Side-chain swaps in an antibody Fv directed at a MADF domain-containing protein

Target, a MADF domain-containing protein: MSSKLFDTIEFLKSYEEHPCLWNKTIPDFHNRLKRDAAEEQLLPISGLANIKELHAKIRSIRGTYNQEVAKINKSMRTGSGTSDIYKPKLQWFSYADSFLRKNVDLNMQTESNLVS

Starting Fv: VH: DVQLQESGPSLVKPSQTLSLTCSVTGDPYLVPYLSWIRKFPGNRLEYMGFVKRSGHTFYNPSLKSRISITRDTSKNQYYLDLNSVTTEDTATYYCANLSLDYWGQGTLVTVSA VL: DIVLTQSPATLSVTPGNSVSLSCRASQSVGSALHWYQQKSHESPRLLIKYADTLHSGIPSRFSGSGSGTDFTLSINSVETEDFGMYFCQQMLKGVFTFGGGTKLEIK

Co-folded model of the target and the binder:
Amino acid sequence: MSSKLFDTIEFLKSYEEHPCLWNKTIPDFHNRLKRDAAEEQLLPISGLANIKELHAKIRSIRGTYNQEVAKINKSMRTGSGTSDIYKPKLQWFSYADSFLRKNVDLNMQTESNLVS
Amino acid sequence: DVQLQESGPSLVKPSQTLSLTCSVTGDPYLVPYLSWIRKFPGNRLEYMGFVKRSGHTFYNPSLKSRISITRDTSKNQYYLDLNSVTTEDTATYYCANLSLDYWGQGTLVTVSA
Amino acid sequence: DIVLTQSPATLSVTPGNSVSLSCRASQSVGSALHWYQQKSHESPRLLIKYADTLHSGIPSRFSGSGSGTDFTLSINSVETEDFGMYFCQQMLKGVFTFGGGTKLEIK
């Protein structure tokens, strides 16, 4: 059941454009100045009222995403075939999964995905 | 650090298109979204809109039929076009990042016959 | 549309005294209210972000408070370089509006 008060897919599209906020494989992820600047650019278009709410929303989205990945992983260990794999029902999961799971030993082209 | 600079004509005739350029130097990661703002005589500020580096835009609804904001990422330049201007469009035009903590110096554009 | 009303329109002060500038929103903006200073012939300068957070490089004599609809910018012990225009601005869900400004001038 999706929330009509907050468009999580539209938020994720904007969040993806700021790899320093989510891509642990790049140096900018540890750059406080660049992370702060990215958050200040993201907050006005998110519809959230302050930076504390933005942090809470990101934590909530990332936490929910990680829980869904954990369910998938558990079903892979206990399932007898691919039809037993847990399938997330969140409308935004596949979008989040397109860029958040890429952190694990993959070449990331996050900048090219944000630049047209 | 980043620097922004507006350029373009200082005089435009009514009914023509006002066209301005914002040149961005320094770290482009600090300006992922580029905004245009104008200040009218009498010190009223108006936010005009922004463009993402991807080319997606947001426009102030009051200007939506007349405004176009574009960019050329290879030149690190951003463009404002405002169509069908009147004398009421006389203002100082600024470019800035979305959070409005980096501003250009502004350029005065007068619309006069 | 959200309307930001600043008062007073003009505020005369002797350097060394403290002042408060008011910004009222026509509907709640939470803490998404920012303050700018603009001196003659200069670009606007961000002072306070998100109601109460001092921007980097801004003197500590500036402070902000408020939430919802009523916001205040305070300048403790005004200095001569503080004279100029002050604007509040809100940026909720991409709807961007500025207040009409307060002119701070020498008394």

The site is mostly helical, running from S14 to P19 and from D28 to I45, with H18, G47 and A49 in loops. Binder residues carry the prefix VH or VL, target residues carry none, and numbering is sequential along each chain. Every structure and outcome here is a computed prediction, untested by experiment.

At the start, VH P32 and VH Y33 lie against H18 and Q41, VH F50 covers I45, and CDR-H3 hydrogen-bonds to Q41. VL Y50 rests on L43, and CDR-L3 meets P44 and G47. Salt bridges join VH D27 to K34, VH K52 to E17 and VL K49 to E40. Each trial is compared with the parent sequence, the best design up to that point.

Trial 1 combines VH R53N, VL S31W and VL A32V, and is expected to reduce affinity. In the parent sequence, VH R53 has no stable contact, and the two CDR-L1 residues only graze the loop around A49. The variant cannot be placed reliably, so crowding by the larger VL side chains is only a possibility.

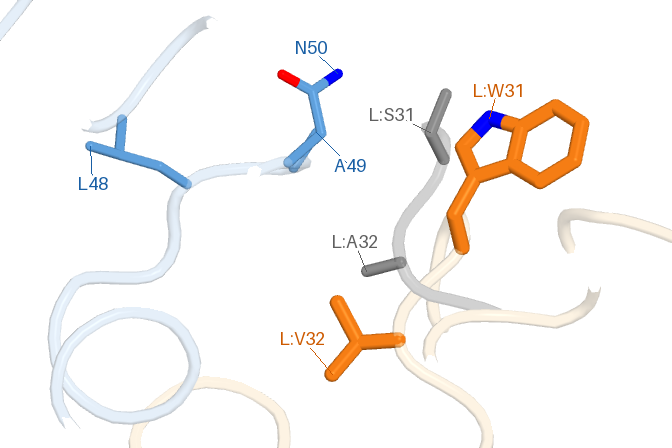
VL S31W and VL A32V near L48, A49 and N50, with old side chains in gray, new ones in orange and target residues in blue. Dashes in these pictures mark polar contacts in a single prediction; the text goes by what most predictions agree on, which may be fewer bonds.

In trial 2, VH Y29W is expected to enhance affinity greatly. The CDR-H1 tyrosine only brushes K34, whereas tryptophan packs against L33, K34 and A37. The broader ring probably buries enough nonpolar surface to outweigh the loss of the VH D27 salt bridge to K34. The swap enters the parent sequence.

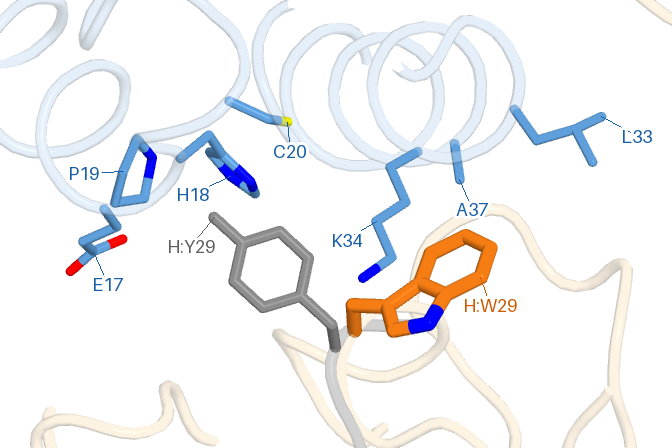
VH Y29W with target residues including P19, L33, K34 and A37.

Trial 3 pairs VH P32V with VH Y33W for an expected gain in affinity. Valine keeps the proline's contact with H18 but not its packing on Q41. Tryptophan gives up the tyrosine's hydrogen bond to H18, retains the one to E17, and extends the packing to S14, E17 and L42. VH W29 shifts toward P19, and the VH D27 salt bridge returns. Fuller coverage of the surface between the helices may explain the gain, though neither swap is isolated. Both are carried forward.

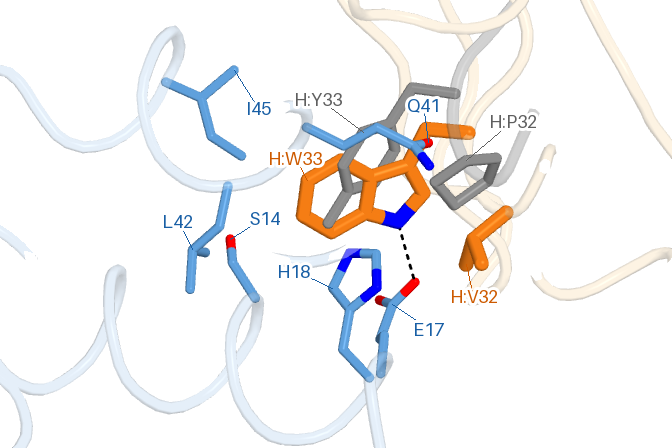
VH Y33W and VH P32V among S14, E17, H18, Q41, L42 and I45.

VH R53T, in trial 4, is expected to reduce affinity. This CDR-H2 threonine keeps the arginine's backbone hydrogen bond to E17 and adds packing and a further hydrogen bond there. However, VH D27 loses K34, and VH W29 moves from P19 back toward L33, K34 and A37. The local gains may not offset this rearrangement.

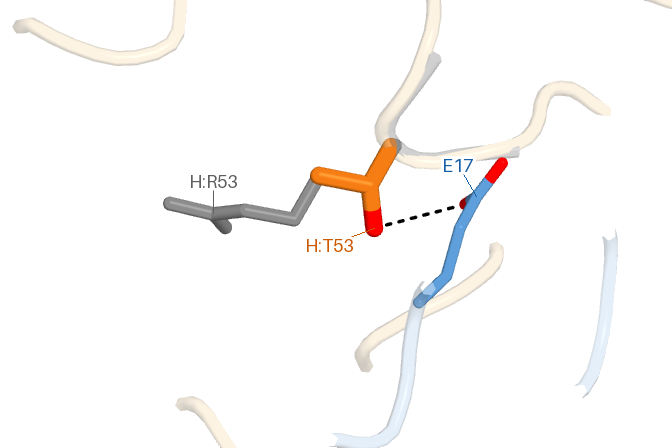
VH R53T beside E17.

Trial 5 introduces VH L98R, VH D101N and VL S31T, which together are expected to lower affinity. Arginine packs on Q41 as leucine does, and asparagine removes a like-charge pairing with E40. Threonine loses the serine's hydrogen bond to the A49 backbone, and VH L30 loses its backbone hydrogen bond to Q41. These losses may outweigh the charge relief.

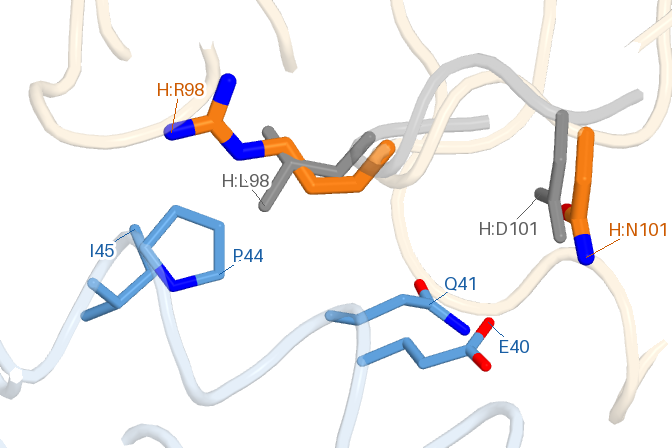
VH L98R and VH D101N near E40, Q41, P44 and I45.

With VH R53L, VH N97D and VL L92M, trial 6 is expected to enhance affinity. VH L53 preserves the backbone hydrogen bond to E17 and adds packing against that residue. VH 97 only skims Q41 before and after, while VL M92 comes lightly against P44, where leucine has no stable contact. The packing on E17 is a plausible contributor, but credit cannot be divided. All three swaps join the parent sequence.

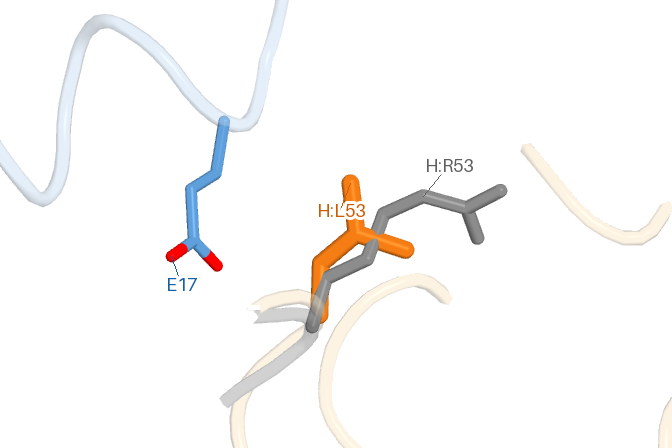
VH R53L beside E17.

Trial 7 tests VH L30W with VH F50L, and a large drop in affinity is expected. In the parent sequence, VH L30 fits against L33 and K34 while its backbone bonds to Q41, and VH F50 covers I45. The variant has no dependable bound structure. Tryptophan may be too large for the first spot, or leucine too small for the second.

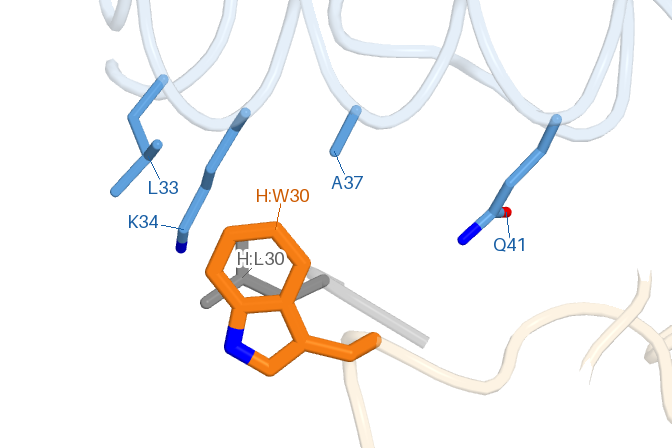
VH L30W near L33, K34, A37 and Q41.

In trial 8, VH S99Q alone is expected to reduce affinity sharply. The CDR-H3 serine sits against E40 and Q41, and with glutamine the binding mode becomes uncertain. There is probably little room for a longer side chain.

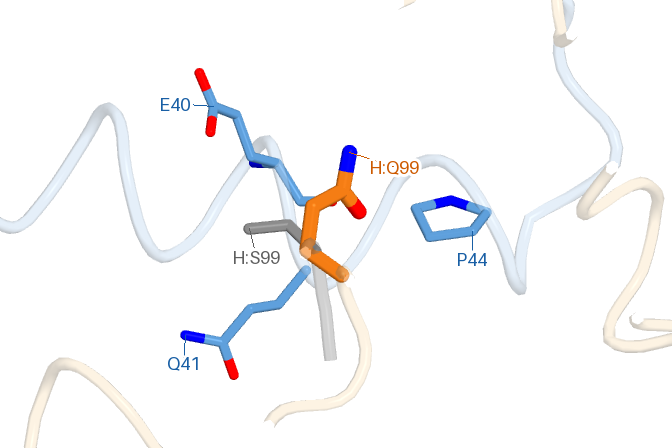
VH S99Q near E40, Q41 and P44.

Trial 9 makes VL Y50I and VL F96I, with a steep expected fall in affinity. The original rings rest on L43 and P44, respectively, and no convincing complex emerges without them. Branched isoleucine may fit poorly in place of a flat ring at either position.

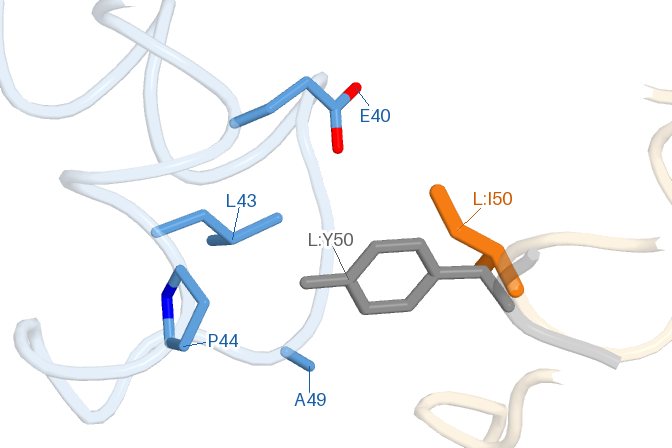
VL Y50I near E40, L43, P44 and A49, with the variant laid onto the earlier design's pose.

VH D97Y, the only swap in trial 10, is expected to reduce affinity greatly. Aspartate has just a marginal contact with Q41, and tyrosine holds none. Elsewhere, the VH D27 salt bridge breaks, VH W29 leaves P19 for L33 and A37, and VH L30 loses L33. The effect seems indirect, perhaps from a bulky ring disturbing the neighboring loops.

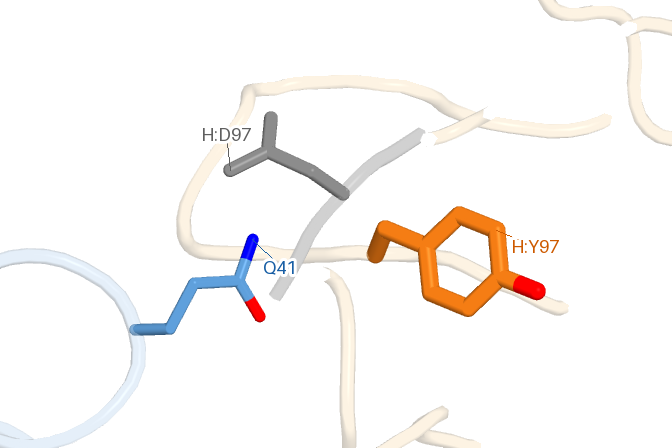
VH D97Y near Q41.

Trial 11 combines VH W29R and VH F50R, and affinity is expected to be much lower. The rings that cover P19 and I45 give way to charged side chains, and the Fv no longer settles into a reliable position. Arginine probably suits these nonpolar contacts poorly, though the two effects cannot be separated.

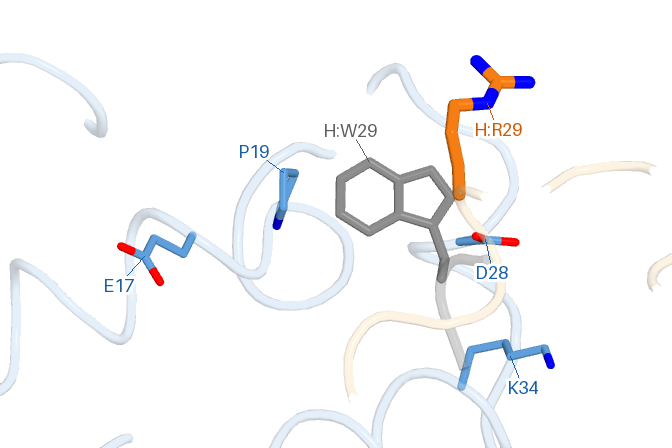
VH W29R near E17, P19, D28 and K34.

In trial 12, VH W29S, VH D97N and VH S99A are expected to reduce affinity. VH S29 loses P19 and only grazes D28 and K34, while VH A99 keeps E40 but loses Q41. VH 97 remains at the edge of Q41, and VH D101 comes close to the like-charged E40. Thinner packing is a likely cause.

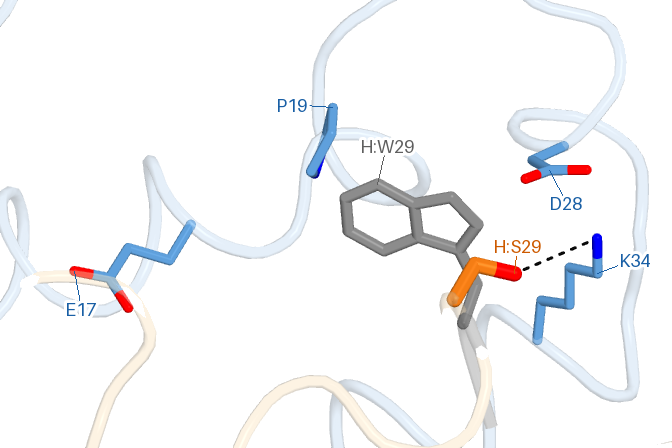
VH W29S near E17, P19, D28 and K34.

Trial 13 applies the reversions VH V32P and VH W33Y, for a large expected loss of affinity. Tyrosine regains its hydrogen bond to H18 but gives up packing on S14, E17 and L42. Proline packs on Q41, yet the backbone hydrogen bonds from both positions to Q41 disappear, and proline has no amide hydrogen to donate. The result agrees with trial 3 on the value of the valine and tryptophan pair.

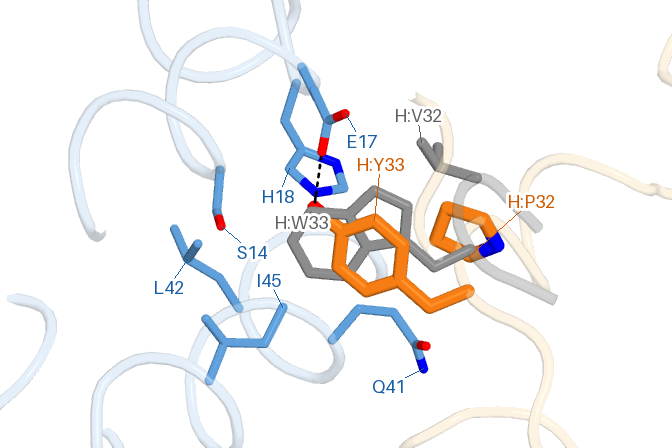
VH W33Y and VH V32P among S14, E17, H18, Q41, L42 and I45.

In trial 14, VL Y50Q is expected to leave affinity about the same. The tyrosine's packing on L43 gives way to glancing contacts with L43, A49 and N50, so the ring appears dispensable. The loss in trial 9 may therefore reflect VL F96I or a poor fit specific to isoleucine. The parent sequence keeps tyrosine.

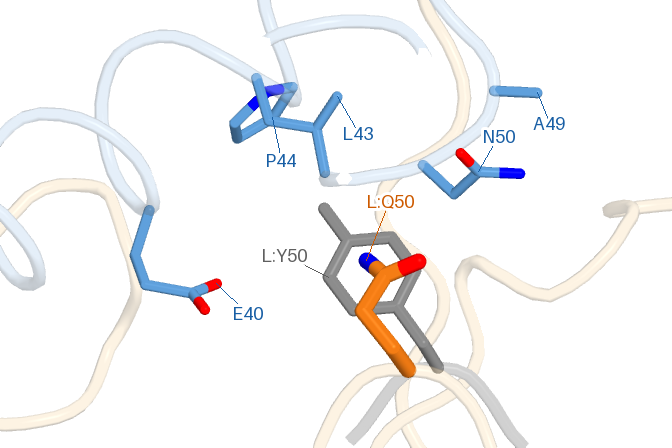
VL Y50Q near E40, L43, P44, A49 and N50.

Trial 15 brings together VH W29S, VH W33Y and VL K93D, and is expected to reduce affinity. VH S29 trades packing on P19 for a hydrogen bond to K34. VH Y33 adds hydrogen bonds to H18 and the S14 backbone but no longer packs on S14 or L42. VL D93 loses the lysine's faint contacts with P44 and G47, and CDR-H2 loses hydrogen bonds to E17. The new polar contacts apparently fail to make up for these losses.

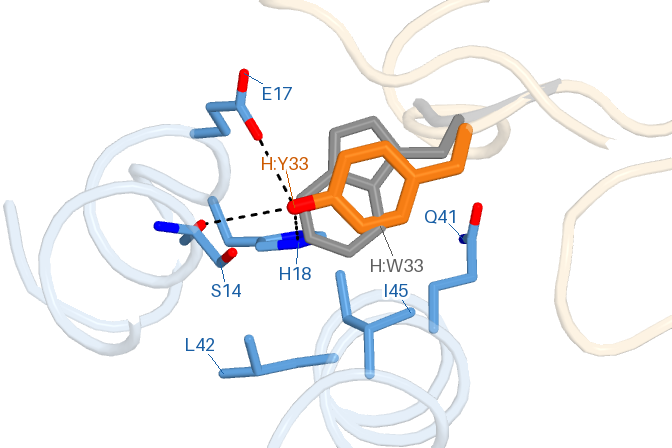
VH W33Y among S14, E17, H18, Q41, L42 and I45.

The best design is that of trial 6, carrying VH Y29W, P32V, Y33W, R53L and N97D with VL L92M. Its interface is modelled with confidence, and its affinity is expected to be far higher than that of the starting Fv.

Final Fv: VH: DVQLQESGPSLVKPSQTLSLTCSVTGDPWLVVWLSWIRKFPGNRLEYMGFVKLSGHTFYNPSLKSRISITRDTSKNQYYLDLNSVTTEDTATYYCADLSLDYWGQGTLVTVSA VL: DIVLTQSPATLSVTPGNSVSLSCRASQSVGSALHWYQQKSHESPRLLIKYADTLHSGIPSRFSGSGSGTDFTLSINSVETEDFGMYFCQQMMKGVFTFGGGTKLEIK

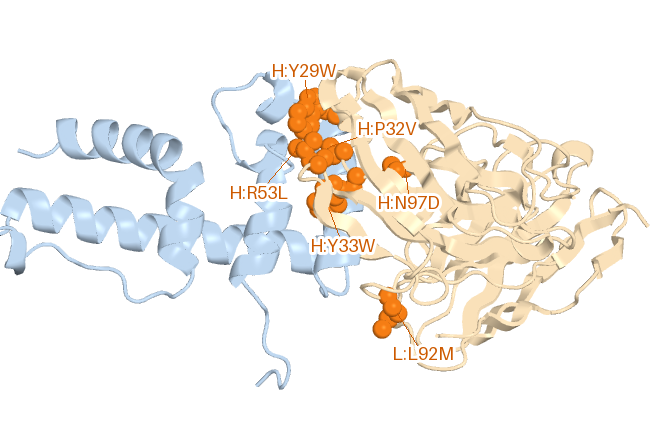
The final complex, with the target in pale blue, the binder in pale orange and side chains that differ from the start as orange spheres.

For this target, the predictions favor an interface led by CDR-H1. They favor tryptophan at VH 29, near P19 or the L33 to A37 patch, and valine at VH 32 paired with tryptophan at VH 33, which spans S14, E17, H18, Q41, L42 and I45. The preferred design also has VH L30 on L33 and K34, VH L53 on E17, VH F50 on I45 and VL F96 on P44, although these are tested only in combination. Salt bridges from VH D27 to K34 and VL K49 to E40 flank this packing, and VL 50 accepts glutamine as well as tyrosine. The predictions argue against lengthening VH S99, placing a bulky ring at VH 97, putting threonine at VH 53, or exchanging the large CDR-H1 rings for smaller or charged side chains, even where hydrogen bonds are gained.